Researcher: The target is the Fe2OG dioxygenase domain of the Synechococcus PKHD-type hydroxylase Syncc9605_1577: KVHSLLVSRSSAGESYGWHVDNPFSRNGRRDLSFTCFLSDEDSYEGGSLMIQTGGEDTKEFRLPPGQVVLYPSSTLHCVTPVLSGDRYVCVGWIES

The starting binder is a nanobody: QLQLVESGGGLVQAGGSLRLSCTASGRPYSQGWFRQGPGKEREFVARIKWNDGSTYYADSVKGRFTISRDNAKNTLYLQMNSLKSEDTAVYYCAAEELSVSRGFKPSASWGKGTRVTVSS

Modelled complex:
Amino acid sequence: KVHSLLVSRSSAGESYGWHVDNPFSRNGRRDLSFTCFLSDEDSYEGGSLMIQTGGEDTKEFRLPPGQVVLYPSSTLHCVTPVLSGDRYVCVGWIES
Amino acid sequence: QLQLVESGGGLVQAGGSLRLSCTASGRPYSQGWFRQGPGKEREFVARIKWNDGSTYYADSVKGRFTISRDNAKNTLYLQMNSLKSEDTAVYYCAAEELSVSRGFKPSASWGKGTRVTVSS
Repeated sequence: KVHSLLVSRSSAGESYGWHVDNPFSRNGRRDLSFTCFLSDEDSYEGGSLMIQTGGEDTKEFRLPPGQVVLYPSSTLHCVTPVLSGDRYVCVGWIES
Repeated sequence: QLQLVESGGGLVQAGGSLRLSCTASGRPYSQGWFRQGPGKEREFVARIKWNDGSTYYADSVKGRFTISRDNAKNTLYLQMNSLKSEDTAVYYCAAEELSVSRGFKPSASWGKGTRVTVSS
């Protein structure tokens, strides 16, 4: 069950610190989180989704529009600063 | 917070070359160059990632500019060849800090800039 869809805009100077998503919302459990990229890659700089893969290891996602990253909601992740342009993504959660 | 110091700017004739340097106080996740021309918004020029050395360039500079890094000196370089009047700008070094720690907010640091003027 997909729920709690949100379109998010980030502009120059904005970032989001390392965190895990809240496992519960008023719309249900958040078992999986997803990020769907909406902005053209060349329309902004920075603004990468960083996902912890183990210890200090990370994977960077900054994908073309329409591409989706799916990860457990308990996964530590962040968004690096947007250096220029505007980053639009759609985020949401899955109750499985 | 990283400290970034640019150098190497100056006056150069069209068709000429110039090398910019940016010395960082520590090791960033990635570094890059941006520029701001008269009356224009700041625009991306080039970026290099620390971990694998991957490089990215704006279309306007591909084939003319080369970004590189000397890890021993913590110094980022931008080699600018075949300069055009359109390249006239203040060039800024930028660096991103990343630490995998709950609550840490990734940040960008910017240098104060170095001016490049390309005369015809």

Where do they meet?

Modeller: Numbering each chain sequentially, binder residues 96 to 108 run across target W18, M50, L76, P81 and L83. Binder Y29 and K49 meet target E60, while binder F34 and F44 rest against target E45. All structures and outcomes here are computed, not measured, and real binding may differ.

Researcher: The first step combines K49R, E96R and L98F. K49 forms a salt bridge with target E60, E96 touches target L83, and L98 lies against target W18 and M50.

Modeller: Predicted affinity is far lower. The variant has no reliable placement, and no single replacement can be blamed.

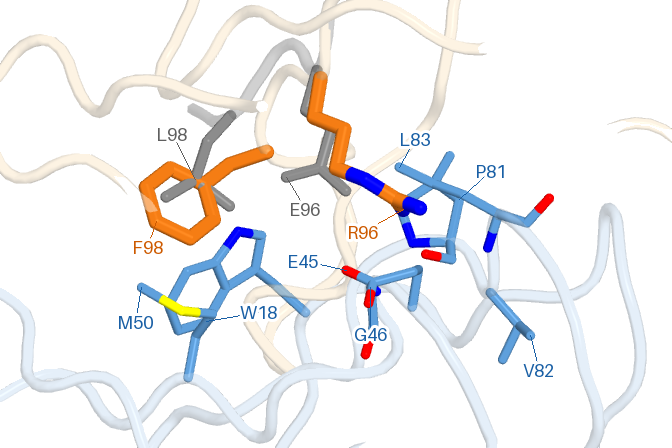
E96R and L98F laid onto the earlier pose near target W18, M50 and L83, with old side chains gray, new ones orange and target residues blue. Dashes in these pictures mark polar contacts in a single prediction; the text goes by what most predictions agree on, which may be fewer bonds.

Researcher: What about V100F? The valine sits among target W18, Q52, E56 and T58.

Modeller: It scores far below the start, with no dependable pose. The ring may be too bulky there.

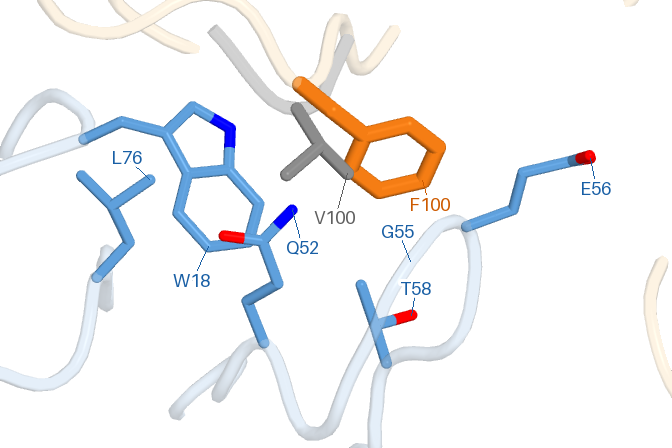
V100F near target W18, Q52, E56 and T58.

Researcher: And P106Y? The proline touches target C78, and its backbone hydrogen-bonds to target S15.

Modeller: That is a much poorer predicted binder, and its position is uncertain. Proline may shape the loop, or tyrosine may lack room.

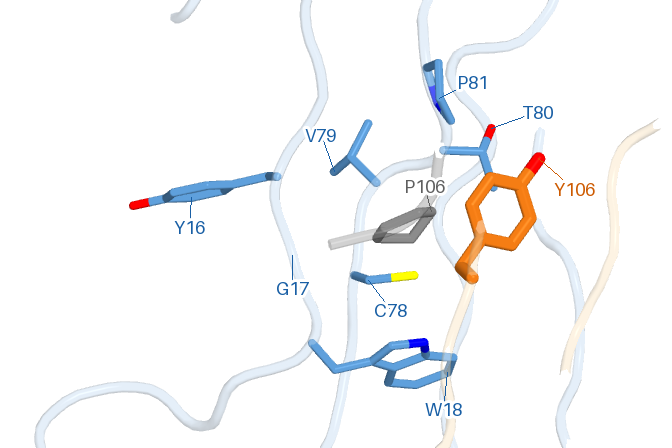
P106Y near target G17, C78 and T80.

Researcher: V100I adds one carbon to the valine beside target W18 and Q52.

Modeller: It comes out behind in the prediction, again without a trustworthy pose. Even modest extra bulk seems unwelcome.

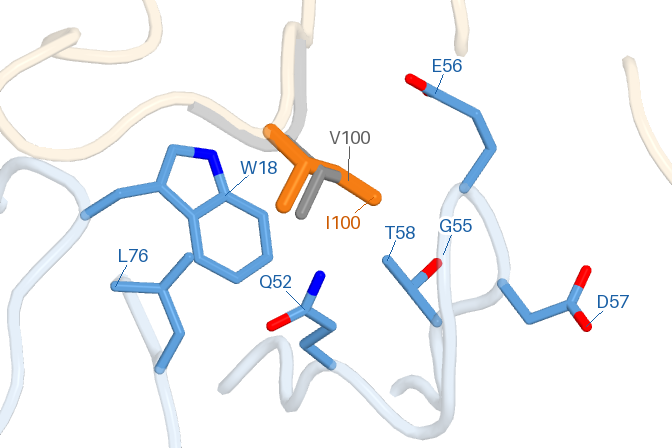
V100I near target W18, Q52 and T58.

Researcher: E96I replaces the glutamate lying against target L83.

Modeller: Predicted affinity is far higher, so this becomes the reference, the design that subsequent replacements build on. Isoleucine touches target T80 as well as L83, though some binder contacts with target W18 and S15 disappear. A hydrophobic side chain probably suits this patch because it avoids burying a charge.

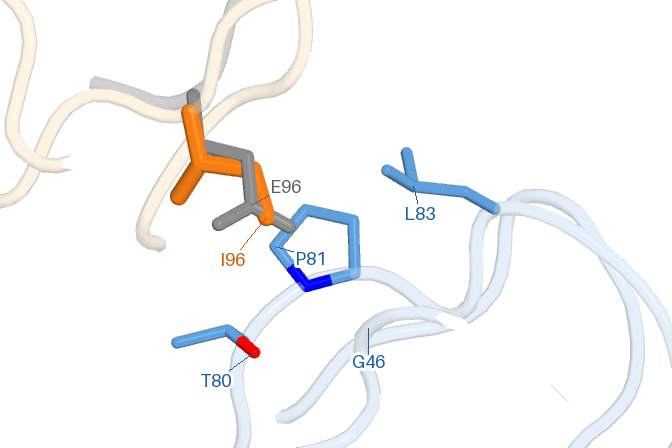
E96I near target T80, P81 and L83.

Researcher: Y29F removes a hydroxyl. The tyrosine rests on target M50 and E60 and hydrogen-bonds to the latter.

Modeller: It scores below the reference. The ring keeps both contacts, and those lost with target W18 and S15 return, so the missing hydrogen bond is the likely cost.

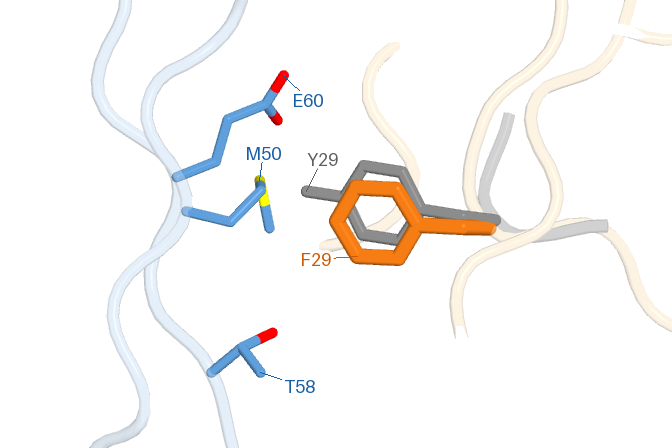
Y29F near target M50, T58 and E60.

Researcher: Suppose Y29F comes with S101H and A108L. Besides the tyrosine's contacts, S101 grazes target W18 and A108 touches target P81.

Modeller: The combination falls far behind in the prediction and cannot be placed reliably. Y29F alone costs less, suggesting that one or both larger side chains add a penalty.

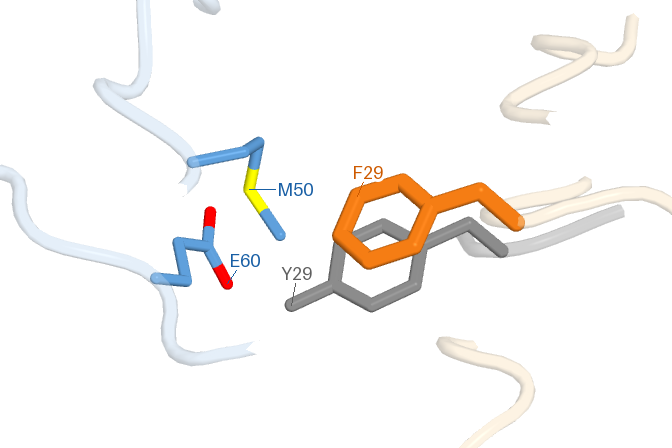
Y29F beside target M50 and E60.

Researcher: Next are S101G, F104A and A108V. S101 and A108 sit by target W18 and P81 respectively, and F104 shares a backbone hydrogen bond with target W18.

Modeller: Predicted affinity is about level, so the reference stays. Alanine keeps the backbone bond, and valine touches target P81 and L83. The ring at binder position 104 appears dispensable.

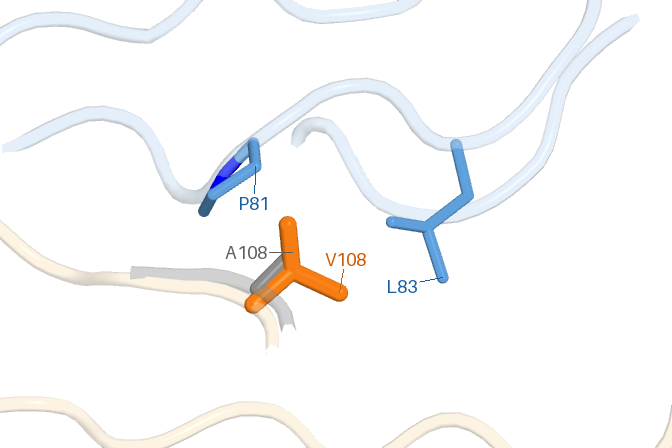
A108V near target P81 and L83.

Researcher: How about V100F, R102W and F104A? V100 contacts target W18, Q52 and E56, R102 leans on target L76, and F104 makes that backbone bond.

Modeller: This is a poorer predicted binder. Binder F100 trades target Q52 and E56 for T58, tryptophan adds target H19 and V20, and the backbone bond persists. V100F is a plausible culprit, given its effect alone.

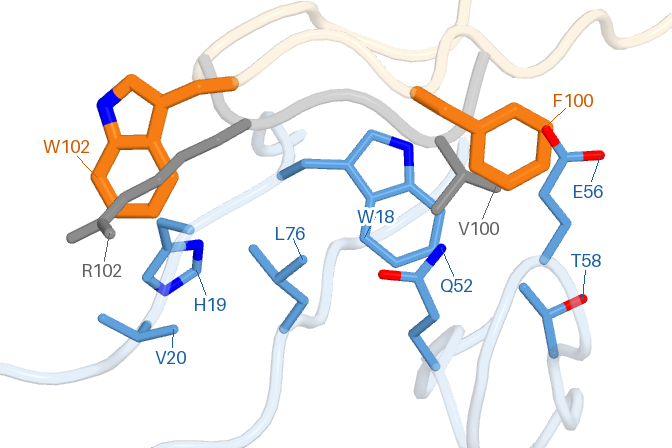
V100F and R102W near target W18, H19, V20, T58 and L76.

Researcher: R47E reverses a framework charge. The arginine forms a salt bridge with target E45 but also lies near the positive target R62.

Modeller: It scores far below the reference. Glutamate finds no stable contact. The lost bridge, perhaps with repulsion from target E45, seems to outweigh any relief near target R62.

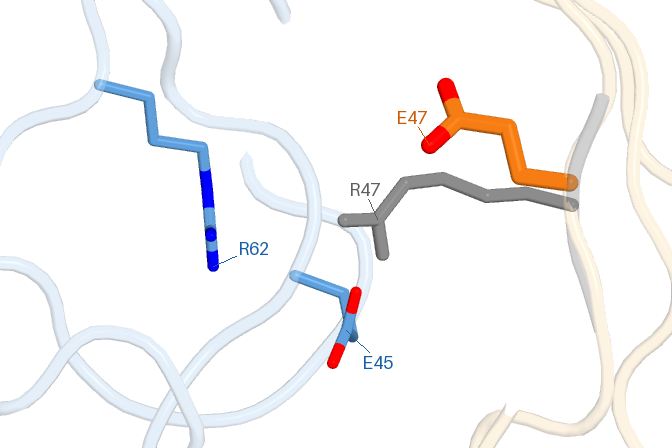
R47E near target E45 and R62.

Researcher: What does Y29V do, taking the ring away from target M50 and E60?

Modeller: Predicted affinity is much lower. Valine makes no lasting contact with the target, so the lost packing and hydrogen bond may contribute.

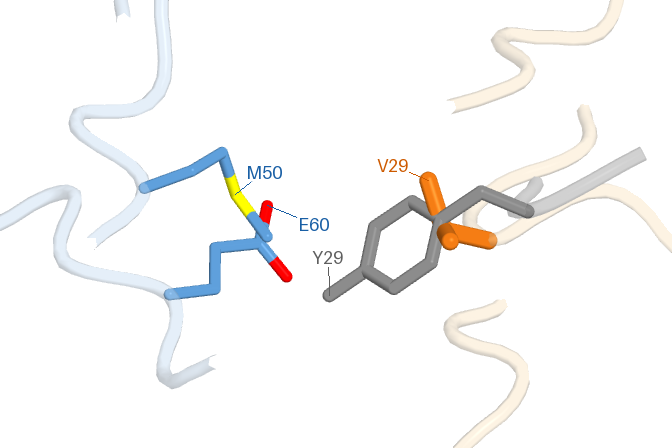
Y29V near target M50 and E60.

Researcher: Now take Y29A, F104L and S107M. Y29 meets target M50 and E60, F104 bonds to target W18, and S107 brushes target P81.

Modeller: It roughly ties with the reference, which stays. Alanine loses the tyrosine's contacts, leucine keeps the backbone bond, and methionine only skims target P81, which binder P106 now touches. The other replacements may compensate, but the contacts don't explain the contrast with Y29V.

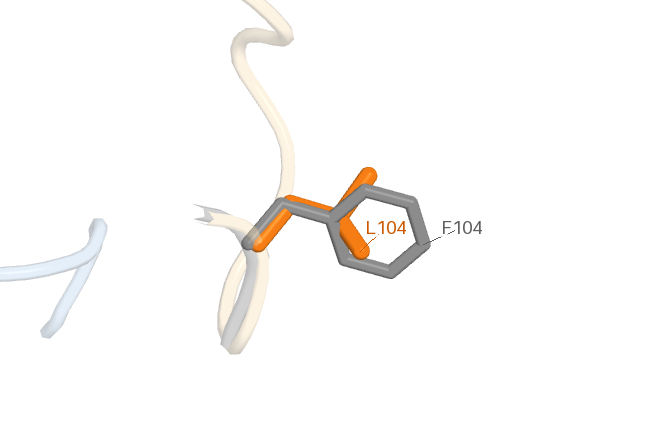
F104L, with no target residue close enough to draw.

Researcher: And S99L, V100Y and F104Y? S99 and F104 make backbone hydrogen bonds with target W18, while V100 touches target W18, Q52 and E56.

Modeller: That comes out behind in the prediction. Both bonds survive, and binder Y56 gains one to target D42, but binder Y100 exchanges target Q52 and E56 for T58. This fits a size limit at 100, without isolating it.

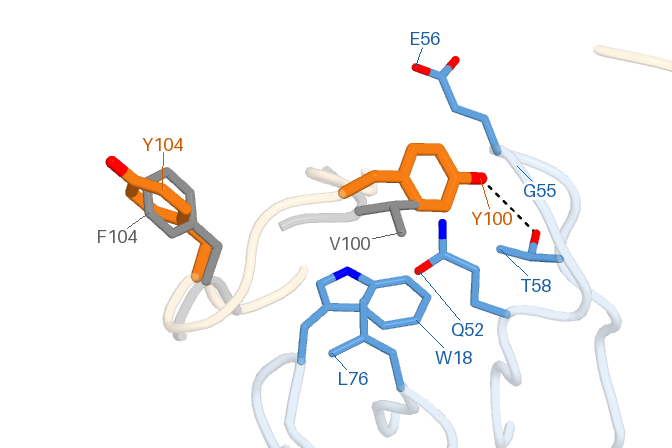
V100Y and F104Y with target W18, Q52, E56 and T58.

Researcher: F104R alone puts a charge on the residue whose backbone pairs with target W18.

Modeller: It is a better predicted binder and becomes the reference. The bond remains, binder L98 gains a backbone hydrogen bond to target W18, and binder P106 meets target P81. Arginine shows no new contact itself, so it may simply suit an exposed position or help the loop settle.

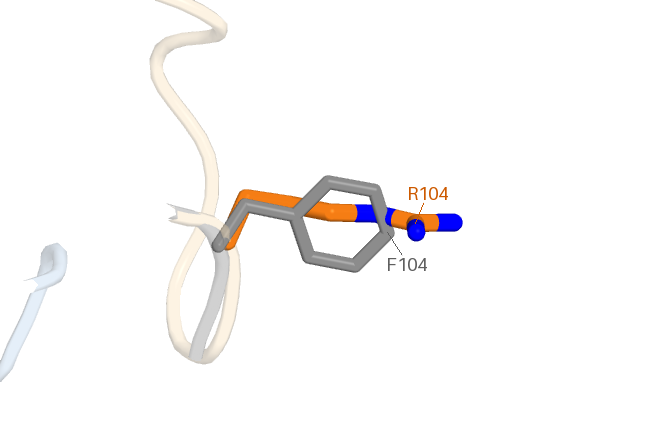
F104R, with no target residue within drawing range.

Researcher: What about Q31M, K49Y and S101G? Q31 has no regular target partner, K49 bridges to target E60, and S101 lightly touches target W18 and L76.

Modeller: Predicted affinity is higher, and all three carry forward. Tyrosine lies against target E60 and hydrogen-bonds to it. Methionine finds no partner, glycine keeps the faint contacts, and binder V100 loses a contact with target T58. K49Y makes the most visible change, but the credit cannot be separated.

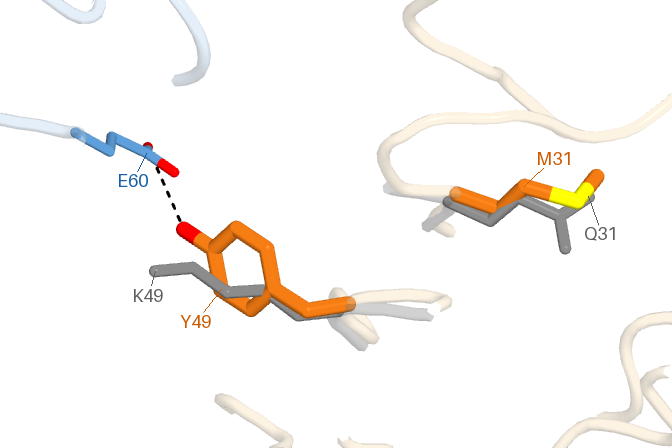
K49Y and Q31M with target E60.

Researcher: K105T shortens the lysine lying along target S15 and G17.

Modeller: The prediction hardly moves, and the reference stays. Threonine keeps only target G17, suggesting that the other contact matters little.

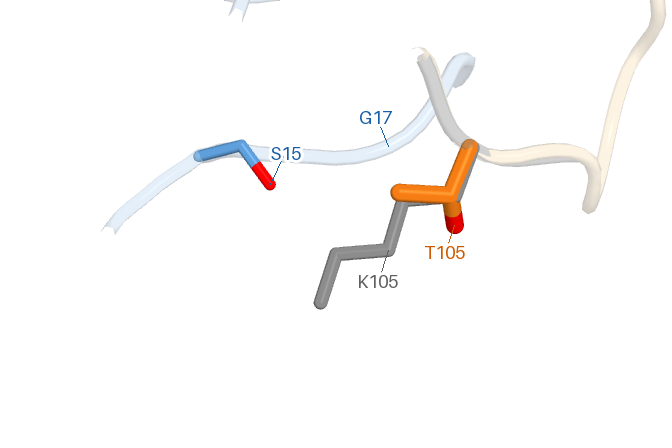
K105T near target S15 and G17.

Researcher: G103E adds a side chain where glycine pairs with the backbone of target W18.

Modeller: It scores about the same and is not kept. Glutamate loses that bond and merely grazes target W18, while binder R102 leaves target L76. The contacts don't explain why this costs so little.

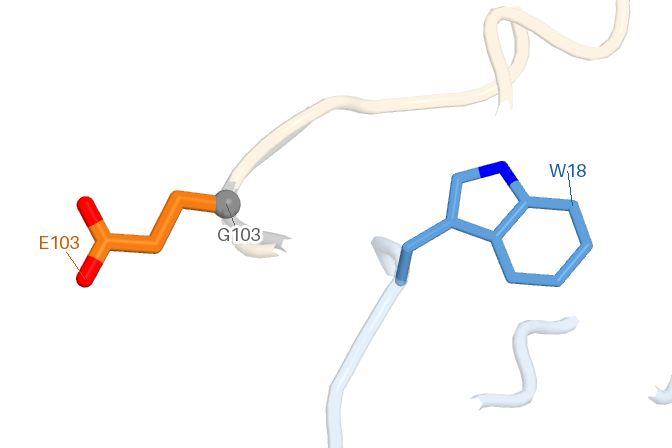
G103E near target W18.

Researcher: Which design is best overall?

Modeller: The one carrying Q31M, K49Y, E96I, S101G and F104R, with a confidently modelled interface and far higher predicted affinity than the start: QLQLVESGGGLVQAGGSLRLSCTASGRPYSMGWFRQGPGKEREFVARIYWNDGSTYYADSVKGRFTISRDNAKNTLYLQMNSLKSEDTAVYYCAAIELSVGRGRKPSASWGKGTRVTVSS

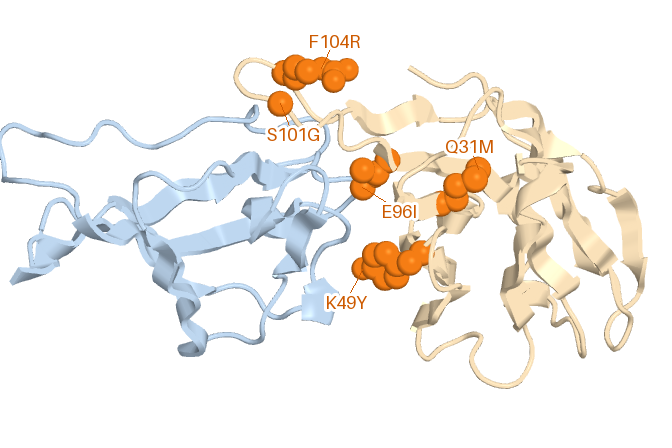
The whole final complex, target pale blue and binder pale orange, with side chains that differ from the start as orange spheres.

Researcher: So what does this target want from a binder?

Modeller: The predictions favor hydrophobic isoleucine at binder position 96 against target T80 and L83, arginine at 47 facing target E45, and a loop making backbone hydrogen bonds with target W18. Within that loop they favor compact valine at 100, arginine at 104 and proline at 106. Tyrosines at binder 29 and 49 hydrogen-bond to target E60, although the first is dispensable in one combination and the second is never tested alone. They argue against anything larger than valine at 100, glutamate at 47 or 96, tyrosine at 106, and phenylalanine or valine at 29.